# Designing a minibinder against Pseudomonas FlgB

The target is the putative flagellar basal-body rod protein FlgB from Pseudomonas.

Target sequence: MSTDMNLAVETVRFAMSLEQLRAKVAAHNIAMANVPGGKAMRLNGYEPMAALRGLHNDPELFAQSLRSLQDSELTPYLQSYTPSTPLALDGEVAQMSAASGRYQALADGVSRQFALMQLAVRGGR

Starting binder sequence: MSKRERLEELRRELESSDASPADKRAFYKIYGIAVELAEGSGEASDIAFEAFFEVARELAEVITA

All structures and changes in binding described here are computed predictions, not measurements.

## The middle of helix 3

Design 1 makes the change Glu54→Trp in the binder's third helix, where the glutamate has no lasting contact with the target. It ranks far lower than the starting design, and no reliable complex is predicted. Lost contacts cannot explain this, though trading a charged, helix-friendly residue for a large aromatic one may disturb the binder or its approach to the target.

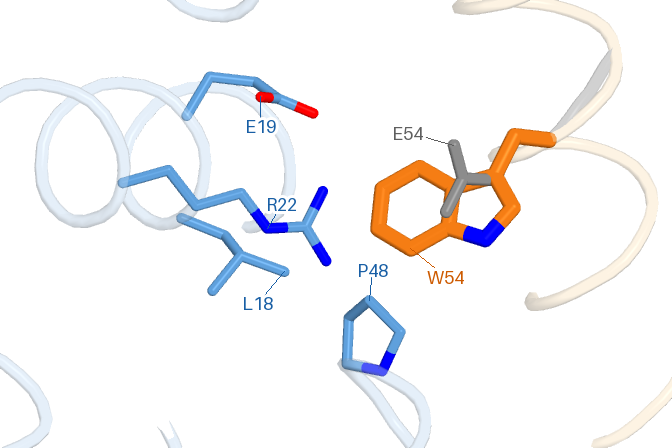
Glu54→Trp overlaid on the earlier pose near target Leu18, Glu19, Arg22 and Pro48, with the old side chain gray, the new one orange and the target's residues blue. These views use one predicted model apiece and draw its polar contacts as dashes; the description keeps to bonds found in a majority of the models.

Design 2 combines Ala22→Val + Ala51→Lys + Phe52→Glu + Val55→Thr. In helix 2, Ala22 only grazes target Asp4. In helix 3, Ala51 rests on target Arg102 and Leu106, Phe52 on target Leu106 and Gly109, and Val55 on target Val12. The combination falls far below the start and has no dependable pose. Bringing charged and polar groups onto a largely nonpolar face is a plausible cause, but no single change can be blamed.

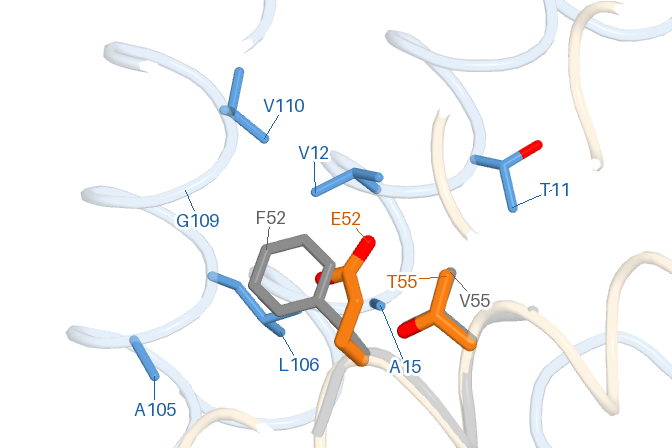
Phe52→Glu and Val55→Thr overlaid on the earlier pose, with target Val12, Leu106 and Gly109.

In design 3, Arg57→Tyr replaces a helix 3 residue that makes no steady contact with the target. The ranking is far lower, and the binder cannot be placed with confidence. The contacts offer no explanation.

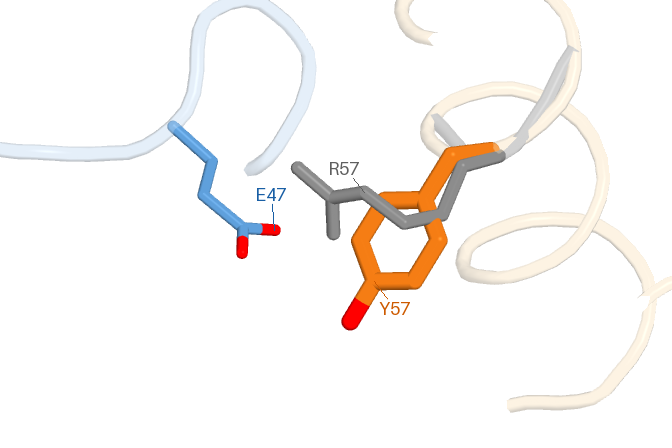
Arg57→Tyr overlaid on the earlier pose, with target Glu47.

Design 4 carries Lys29→Met + Phe52→Asn + Glu54→Gln + Ile63→Glu. Lys29, in helix 2, forms a salt bridge with target Asp4 and lies against target Met5, Ala8 and Phe114. Phe52 covers target Leu106 and Gly109, Glu54 has no regular partner, and Ile63, at the end of helix 3, leans on target His56. This design also ranks far lower, with its binding mode unresolved. Methionine cannot keep the salt bridge and two hydrophobic contact residues become polar, so several losses may add up.

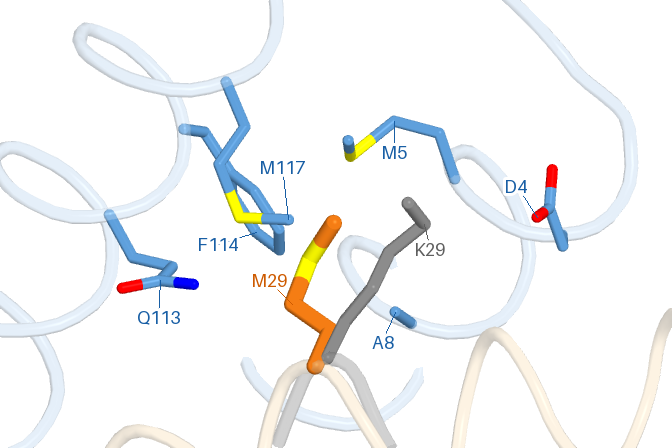
Lys29→Met overlaid on the earlier pose, with target Asp4, Met5, Ala8 and Phe114.

Design 5 changes only the ring that lies on target Leu106 and Gly109, with Phe52→His. It ranks far lower and yields no trustworthy complex. Because glycine has no side chain, it leaves a flat patch of helix that a broad ring can cover. The smaller, more polar histidine probably does this poorly.

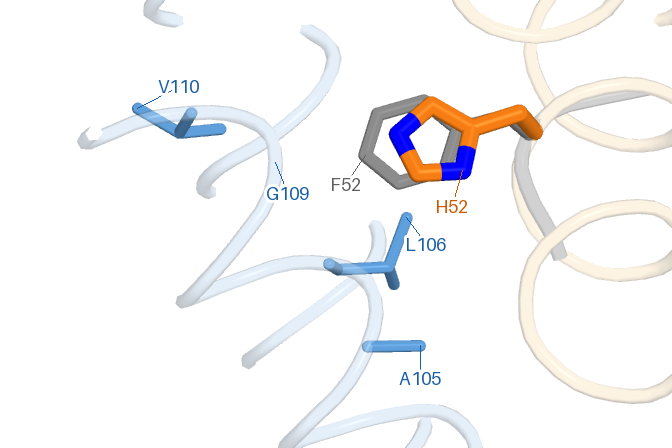
Phe52→His overlaid on the earlier pose, with target Ala105, Leu106, Gly109 and Val110.

## Contacts along helices 2 and 3

Design 6 introduces Glu58→Thr in helix 3. The glutamate touches target Met49 but also sits close to the like charge of target Glu47. The ranking is about level with the start, which remains the best design so far. Threonine keeps the Met49 contact, while binder Glu61 gains a salt bridge with target Arg53 and binder Ile30 loses touch with target Thr11. Removing the charge is apparently not enough to help.

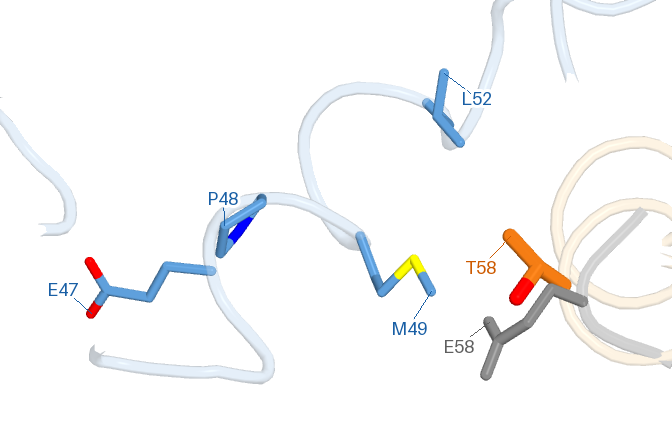
Glu58→Thr with target Glu47, Pro48, Met49 and Leu52.

Design 7 makes Ile33→Lys in helix 2, where the isoleucine lies against target Gln113. A far lower ranking follows, without a reliable pose. Lysine may be unwelcome because it replaces a compact hydrophobic group and brings a positive charge near target Arg112.

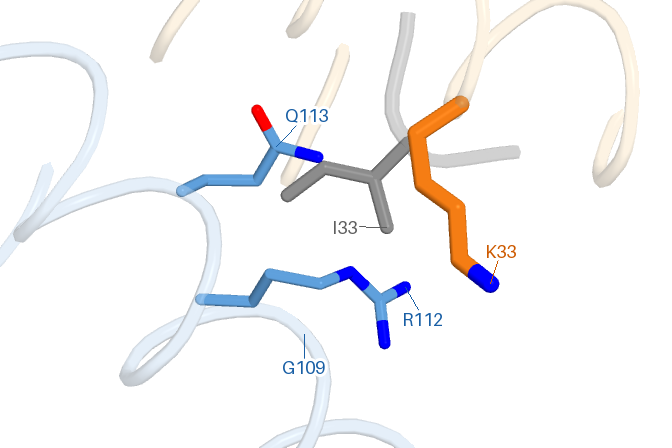
Ile33→Lys with target Gly109, Arg112 and Gln113.

With Phe52→Val, design 8 again alters the residue covering target Leu106 and Gly109. It ranks far lower, and the predicted placement is uncertain. Hydrophobicity alone seems insufficient here, since a short, branched side chain is unlikely to span the surface that the ring covers.

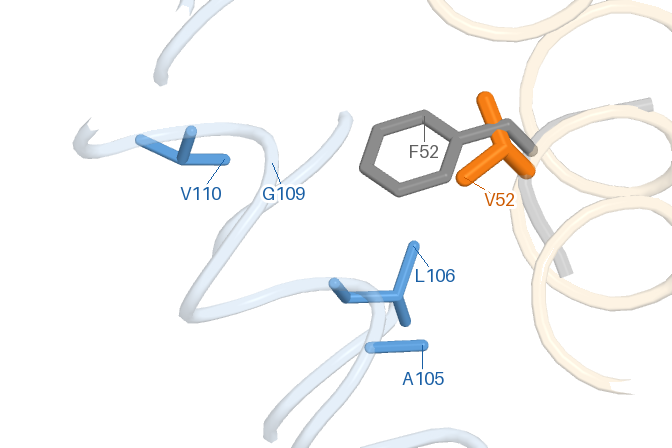
Phe52→Val overlaid on the earlier pose, with target Leu106, Gly109 and Val110.

Design 9 applies Ile63→His to the residue that leans on target His56. The result is far below the start, with no convincing complex. The position may need the length and nonpolar surface of isoleucine.

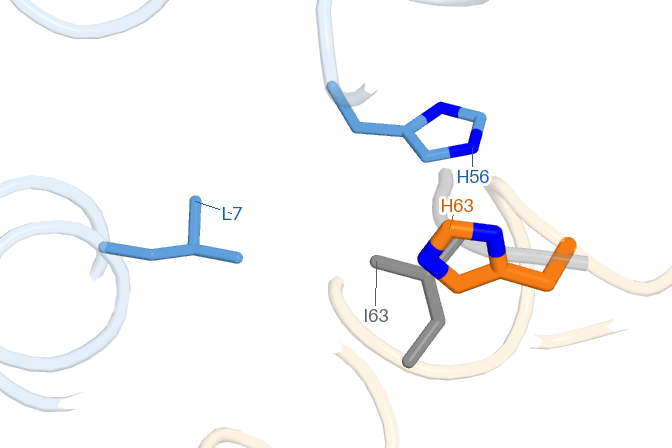
Ile63→His overlaid on the earlier pose, with target Leu7 and His56.

Design 10 makes Glu58→Met, replacing the glutamate beside target Met49 and Glu47. It ranks higher and becomes the best design so far. Methionine lies against target Met49 and reaches toward target Phe14, and binder Val55 gains a contact with target Thr11. Threonine also removed the charge but brought no benefit, so the gain probably owes something to methionine's long, flexible, nonpolar side chain.

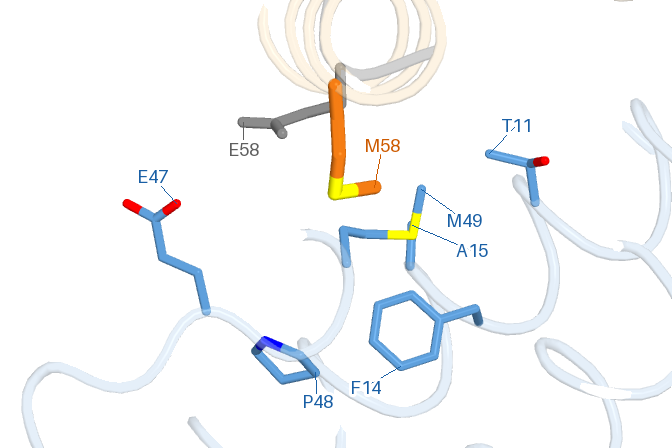
Glu58→Met with target Thr11, Phe14, Glu47 and Met49.

## Around target Asp4 and His56

Design 11 adds Lys29→Arg to the Met58 binder, in which the lysine pairs with target Asp4 and touches target Met5 and Ala8. The ranking is higher again, so Arg29 is carried forward with Met58. Arginine keeps the same partners, while the binder's terminal Ala65 loses contact with target Arg53. The contacts do not explain the gain, although arginine's flat guanidinium group can form more hydrogen bonds to a carboxylate than lysine's amine usually does.

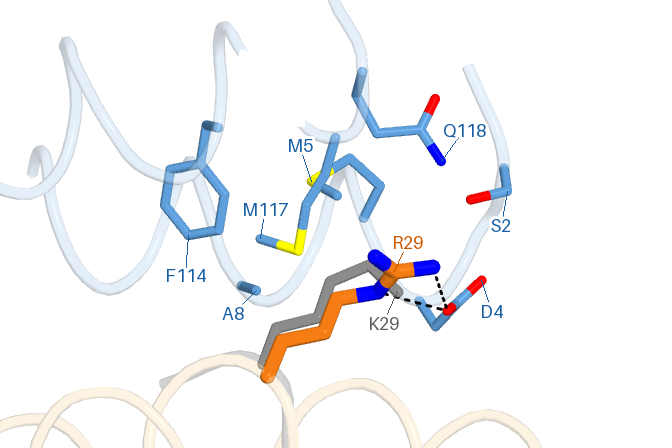
Lys29→Arg with target Asp4, Met5, Ala8 and Phe114.

Design 12 makes Ala22→Val alone, enlarging a residue that just brushes target Asp4. It ranks far lower than design 11. Yet the valine settles against target Thr3 and Asp4, and binder Ala65 regains target Arg53. These added contacts do not account for the drop, and they show that touching more of the target need not improve a design.

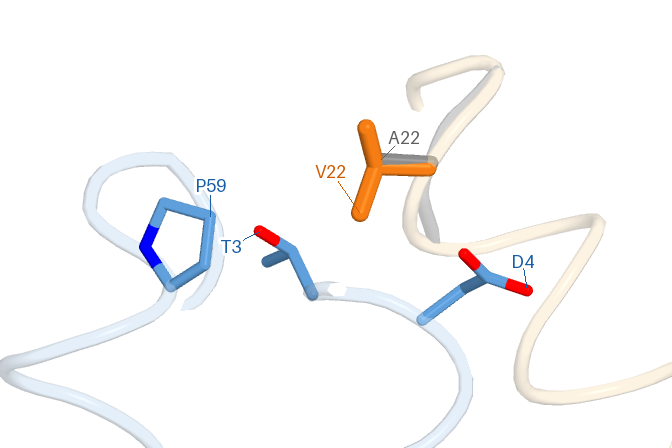
Ala22→Val with target Thr3, Asp4 and Pro59, the earlier binder overlaid on the new pose.

In design 13, Ile63→Val shortens a residue that now only skims target Leu7 and His56. This modest change ranks far lower. The new residue makes a backbone hydrogen bond to target His56, which evidently does not compensate. As with histidine, the loss of isoleucine's nonpolar reach may matter, although such light contacts hardly explain so large a fall.

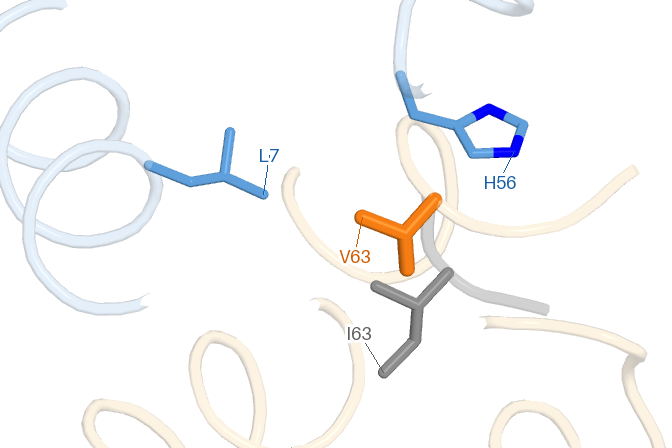
Ile63→Val with target Leu7 and His56.

## The faces of helices 2 and 3

Design 14 makes Phe52→Tyr, adding a hydroxyl to the ring that covers target Leu106 and Gly109. It comes out far lower than design 11. Tyrosine stays against Leu106 and hydrogen-bonds to its backbone, but the Gly109 contact is gone. In this binder, accommodating the hydroxyl may pull the ring off the flat patch.

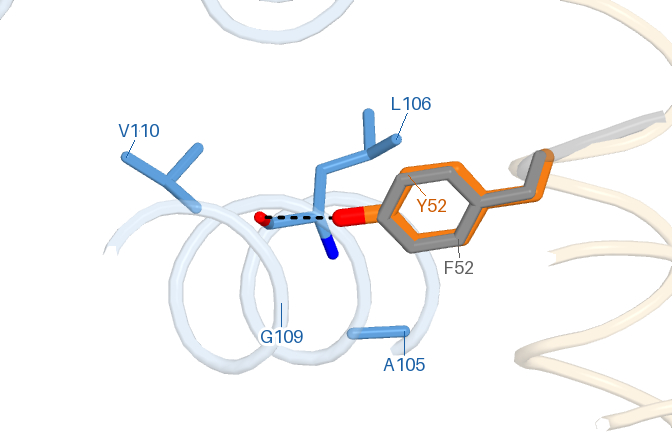
Phe52→Tyr with target Ala105, Leu106, Gly109 and Val110.

Design 15 introduces Ala26→Phe in helix 2, where the alanine fits against target Asp4 and Leu7. The design ranks far lower and has no well-defined pose. An alanine in direct contact often marks a place where two helices approach closely, and a phenyl ring probably holds them apart.

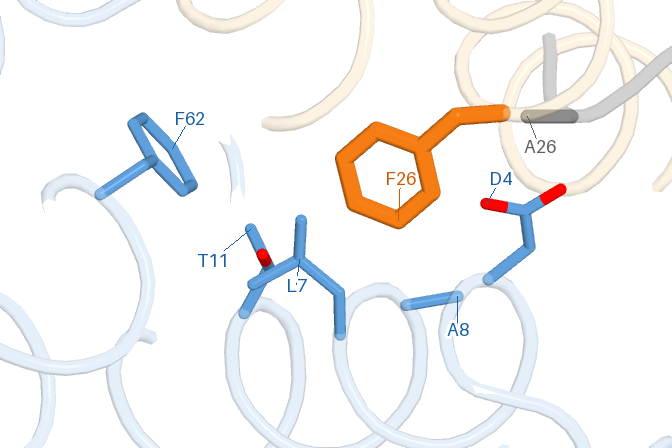
Ala26→Phe with target Asp4, Leu7, Ala8, Thr11 and Phe62.

Design 16 combines Ala22→Glu + Phe52→Tyr + Met58→Gln + Glu61→Asp. Beforehand, Ala22 grazes target Asp4, Phe52 covers target Leu106 and Gly109, Met58 lies on target Phe14 and Met49, and Glu61, in helix 3, also touches Met49. The ranking is far lower, with no reliable placement. Tyr52 was already costly by itself in this background, and Glu22 may be repelled by target Asp4, but the contributions cannot be separated.

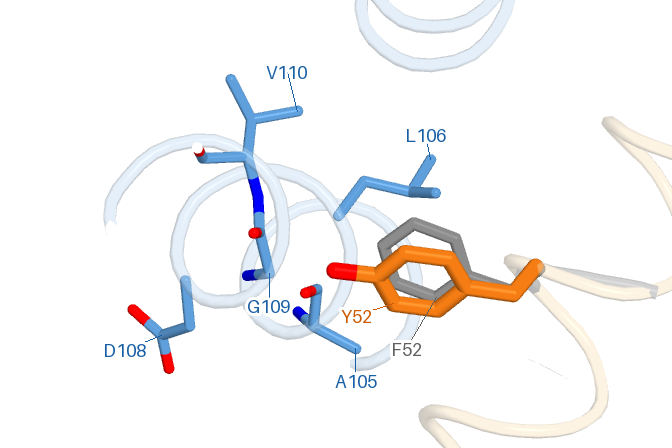
Phe52→Tyr overlaid on the earlier pose, with target Leu106, Asp108, Gly109 and Val110.

Design 17 carries Ala26→Trp + Ile30→Asn + Phe52→Leu + Ala65→Ser. In helix 2, Ala26 meets target Asp4 and Leu7, and Ile30 meets target Ala8 and Val12. Phe52 lies on target Leu106 and Gly109, while Ala65 has no steady partner. Together the changes rank far lower and leave the complex uncertain. Crowding at position 26, polarity at 30 and loss of the ring at 52 are all possible causes.

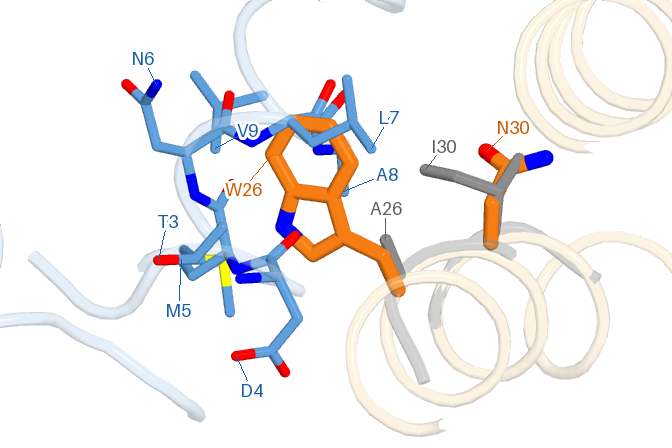
Ala26→Trp and Ile30→Asn overlaid on the earlier pose, with target Asp4, Leu7 and Ala8.

Design 18 makes Glu36→Lys + Met58→Ile + Leu59→Tyr + Ile63→Gly. Glu36, in helix 2, lightly touches target Gln113. Along helix 3, Met58 contacts target Phe14 and Met49, Leu59 rests on target Leu7 and Thr11, and Ile63 skims target Leu7 and His56. It too ranks far below design 11, and no dependable pose emerges. Tyrosine may crowd the interface, and glycine both removes a side chain and tends to weaken a helix, though neither is tested alone.

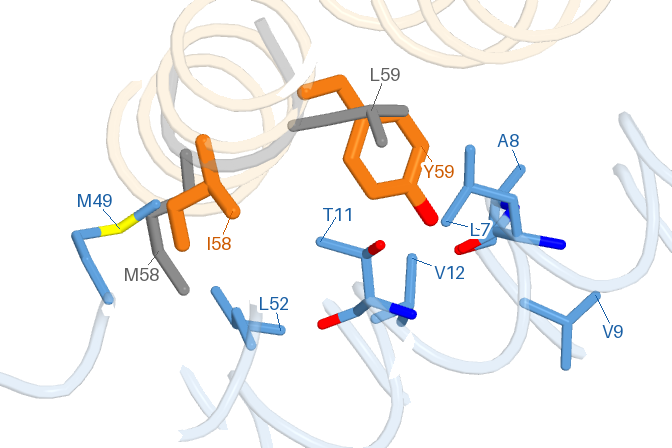
Met58→Ile and Leu59→Tyr overlaid on the earlier pose, with target Leu7, Thr11, Met49 and Leu52.

Design 19 combines Ala22→Val + Asp23→Phe + Phe52→Tyr + Met58→Glu. In helix 2, Ala22 brushes target Asp4 and Asp23 hydrogen-bonds to target His56. In helix 3, Phe52 covers target Leu106 and Gly109, and Met58 lies on target Phe14 and Met49. This design ranks higher than design 11, and all four changes are kept.

Phe23 now nestles among target Leu7, His56, Pro59 and Phe62, with Val22 beside it on target Thr3, Asp4 and Pro59. Tyr52 contacts target Val12, Leu106 and Gly109 and hydrogen-bonds to the backbone of target Leu106 and Val110. The restored Glu58 only grazes target Tyr46 and Met49. Elsewhere, binder Leu59 and Ile63 both gain target Phe62 and Arg29 reaches target Phe114, while Val55 leaves target Thr11 and Val12.

Val22 and Tyr52 each ranked far lower alone, and returning to Glu58 undoes an earlier gain. One reasonable inference is that Phe23 anchors a slightly shifted pose in which the valine and tyrosine fit better. Phe23 is never tested by itself, however, so the credit belongs to the combination.

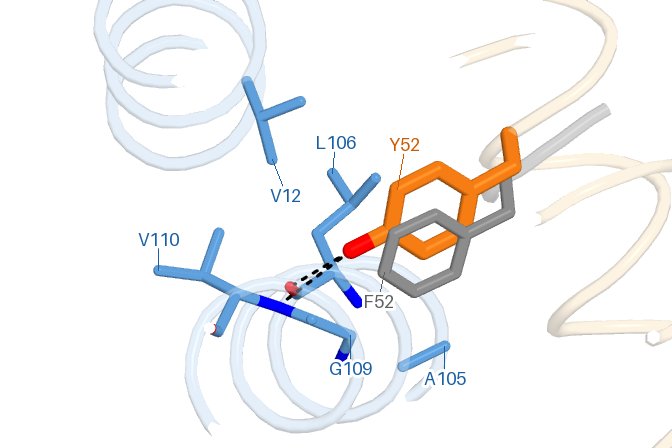
Phe52→Tyr with target Val12, Ala105, Leu106, Gly109 and Val110.

## What the target wants from a binder

Design 19 is the best overall. It ranks far higher than the start, and its interface is predicted with confidence. Its net changes are Ala22→Val + Asp23→Phe + Lys29→Arg + Phe52→Tyr.

Final binder sequence: MSKRERLEELRRELESSDASPVFKRAFYRIYGIAVELAEGSGEASDIAFEAYFEVARELAEVITA

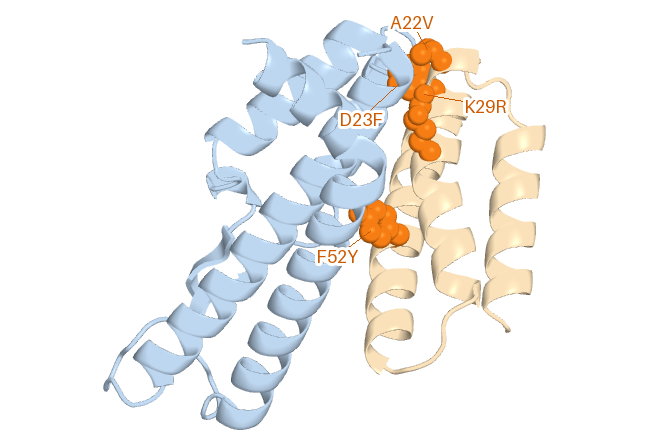
The whole final complex, with the target pale blue, the binder pale orange and the side chains that differ from the start as orange spheres.

The predictions favor a mostly hydrophobic face on binder helices 2 and 3, with positive charge directed at target Asp4. Arg25 and Arg29 both form salt bridges there, and arginine ranks above lysine at position 29. Between them, position 26 appears to need a small residue such as alanine. Ile30 and Ile33 continue the nonpolar face over target Ala8, Thr11, Val12, Gln113 and Phe114.

At binder position 52, the predictions favor a six-membered aromatic ring over target Leu106 and Gly109, with Ala51 alongside. Phenylalanine suits the earlier designs, and tyrosine is favored only as part of the final combination. That combination also gathers binder Phe23, Leu59, Val62 and Ile63 around target Phe62, with Val22 on target Pro59 and a salt bridge from Glu61 to target Arg53 at the edge. Position 58 depends on context: methionine helps the starting binder, yet the best design has glutamate.

The predictions disfavor bulky rings at binder position 26, lysine at 33, smaller side chains at 52 and every replacement tried for Ile63. Aromatic residues at 54 and 57 also fare badly, even though the original residues make no steady contact with the target. Finally, they favor judging neighboring contacts together, because a change that ranks far lower alone can still belong to the best design.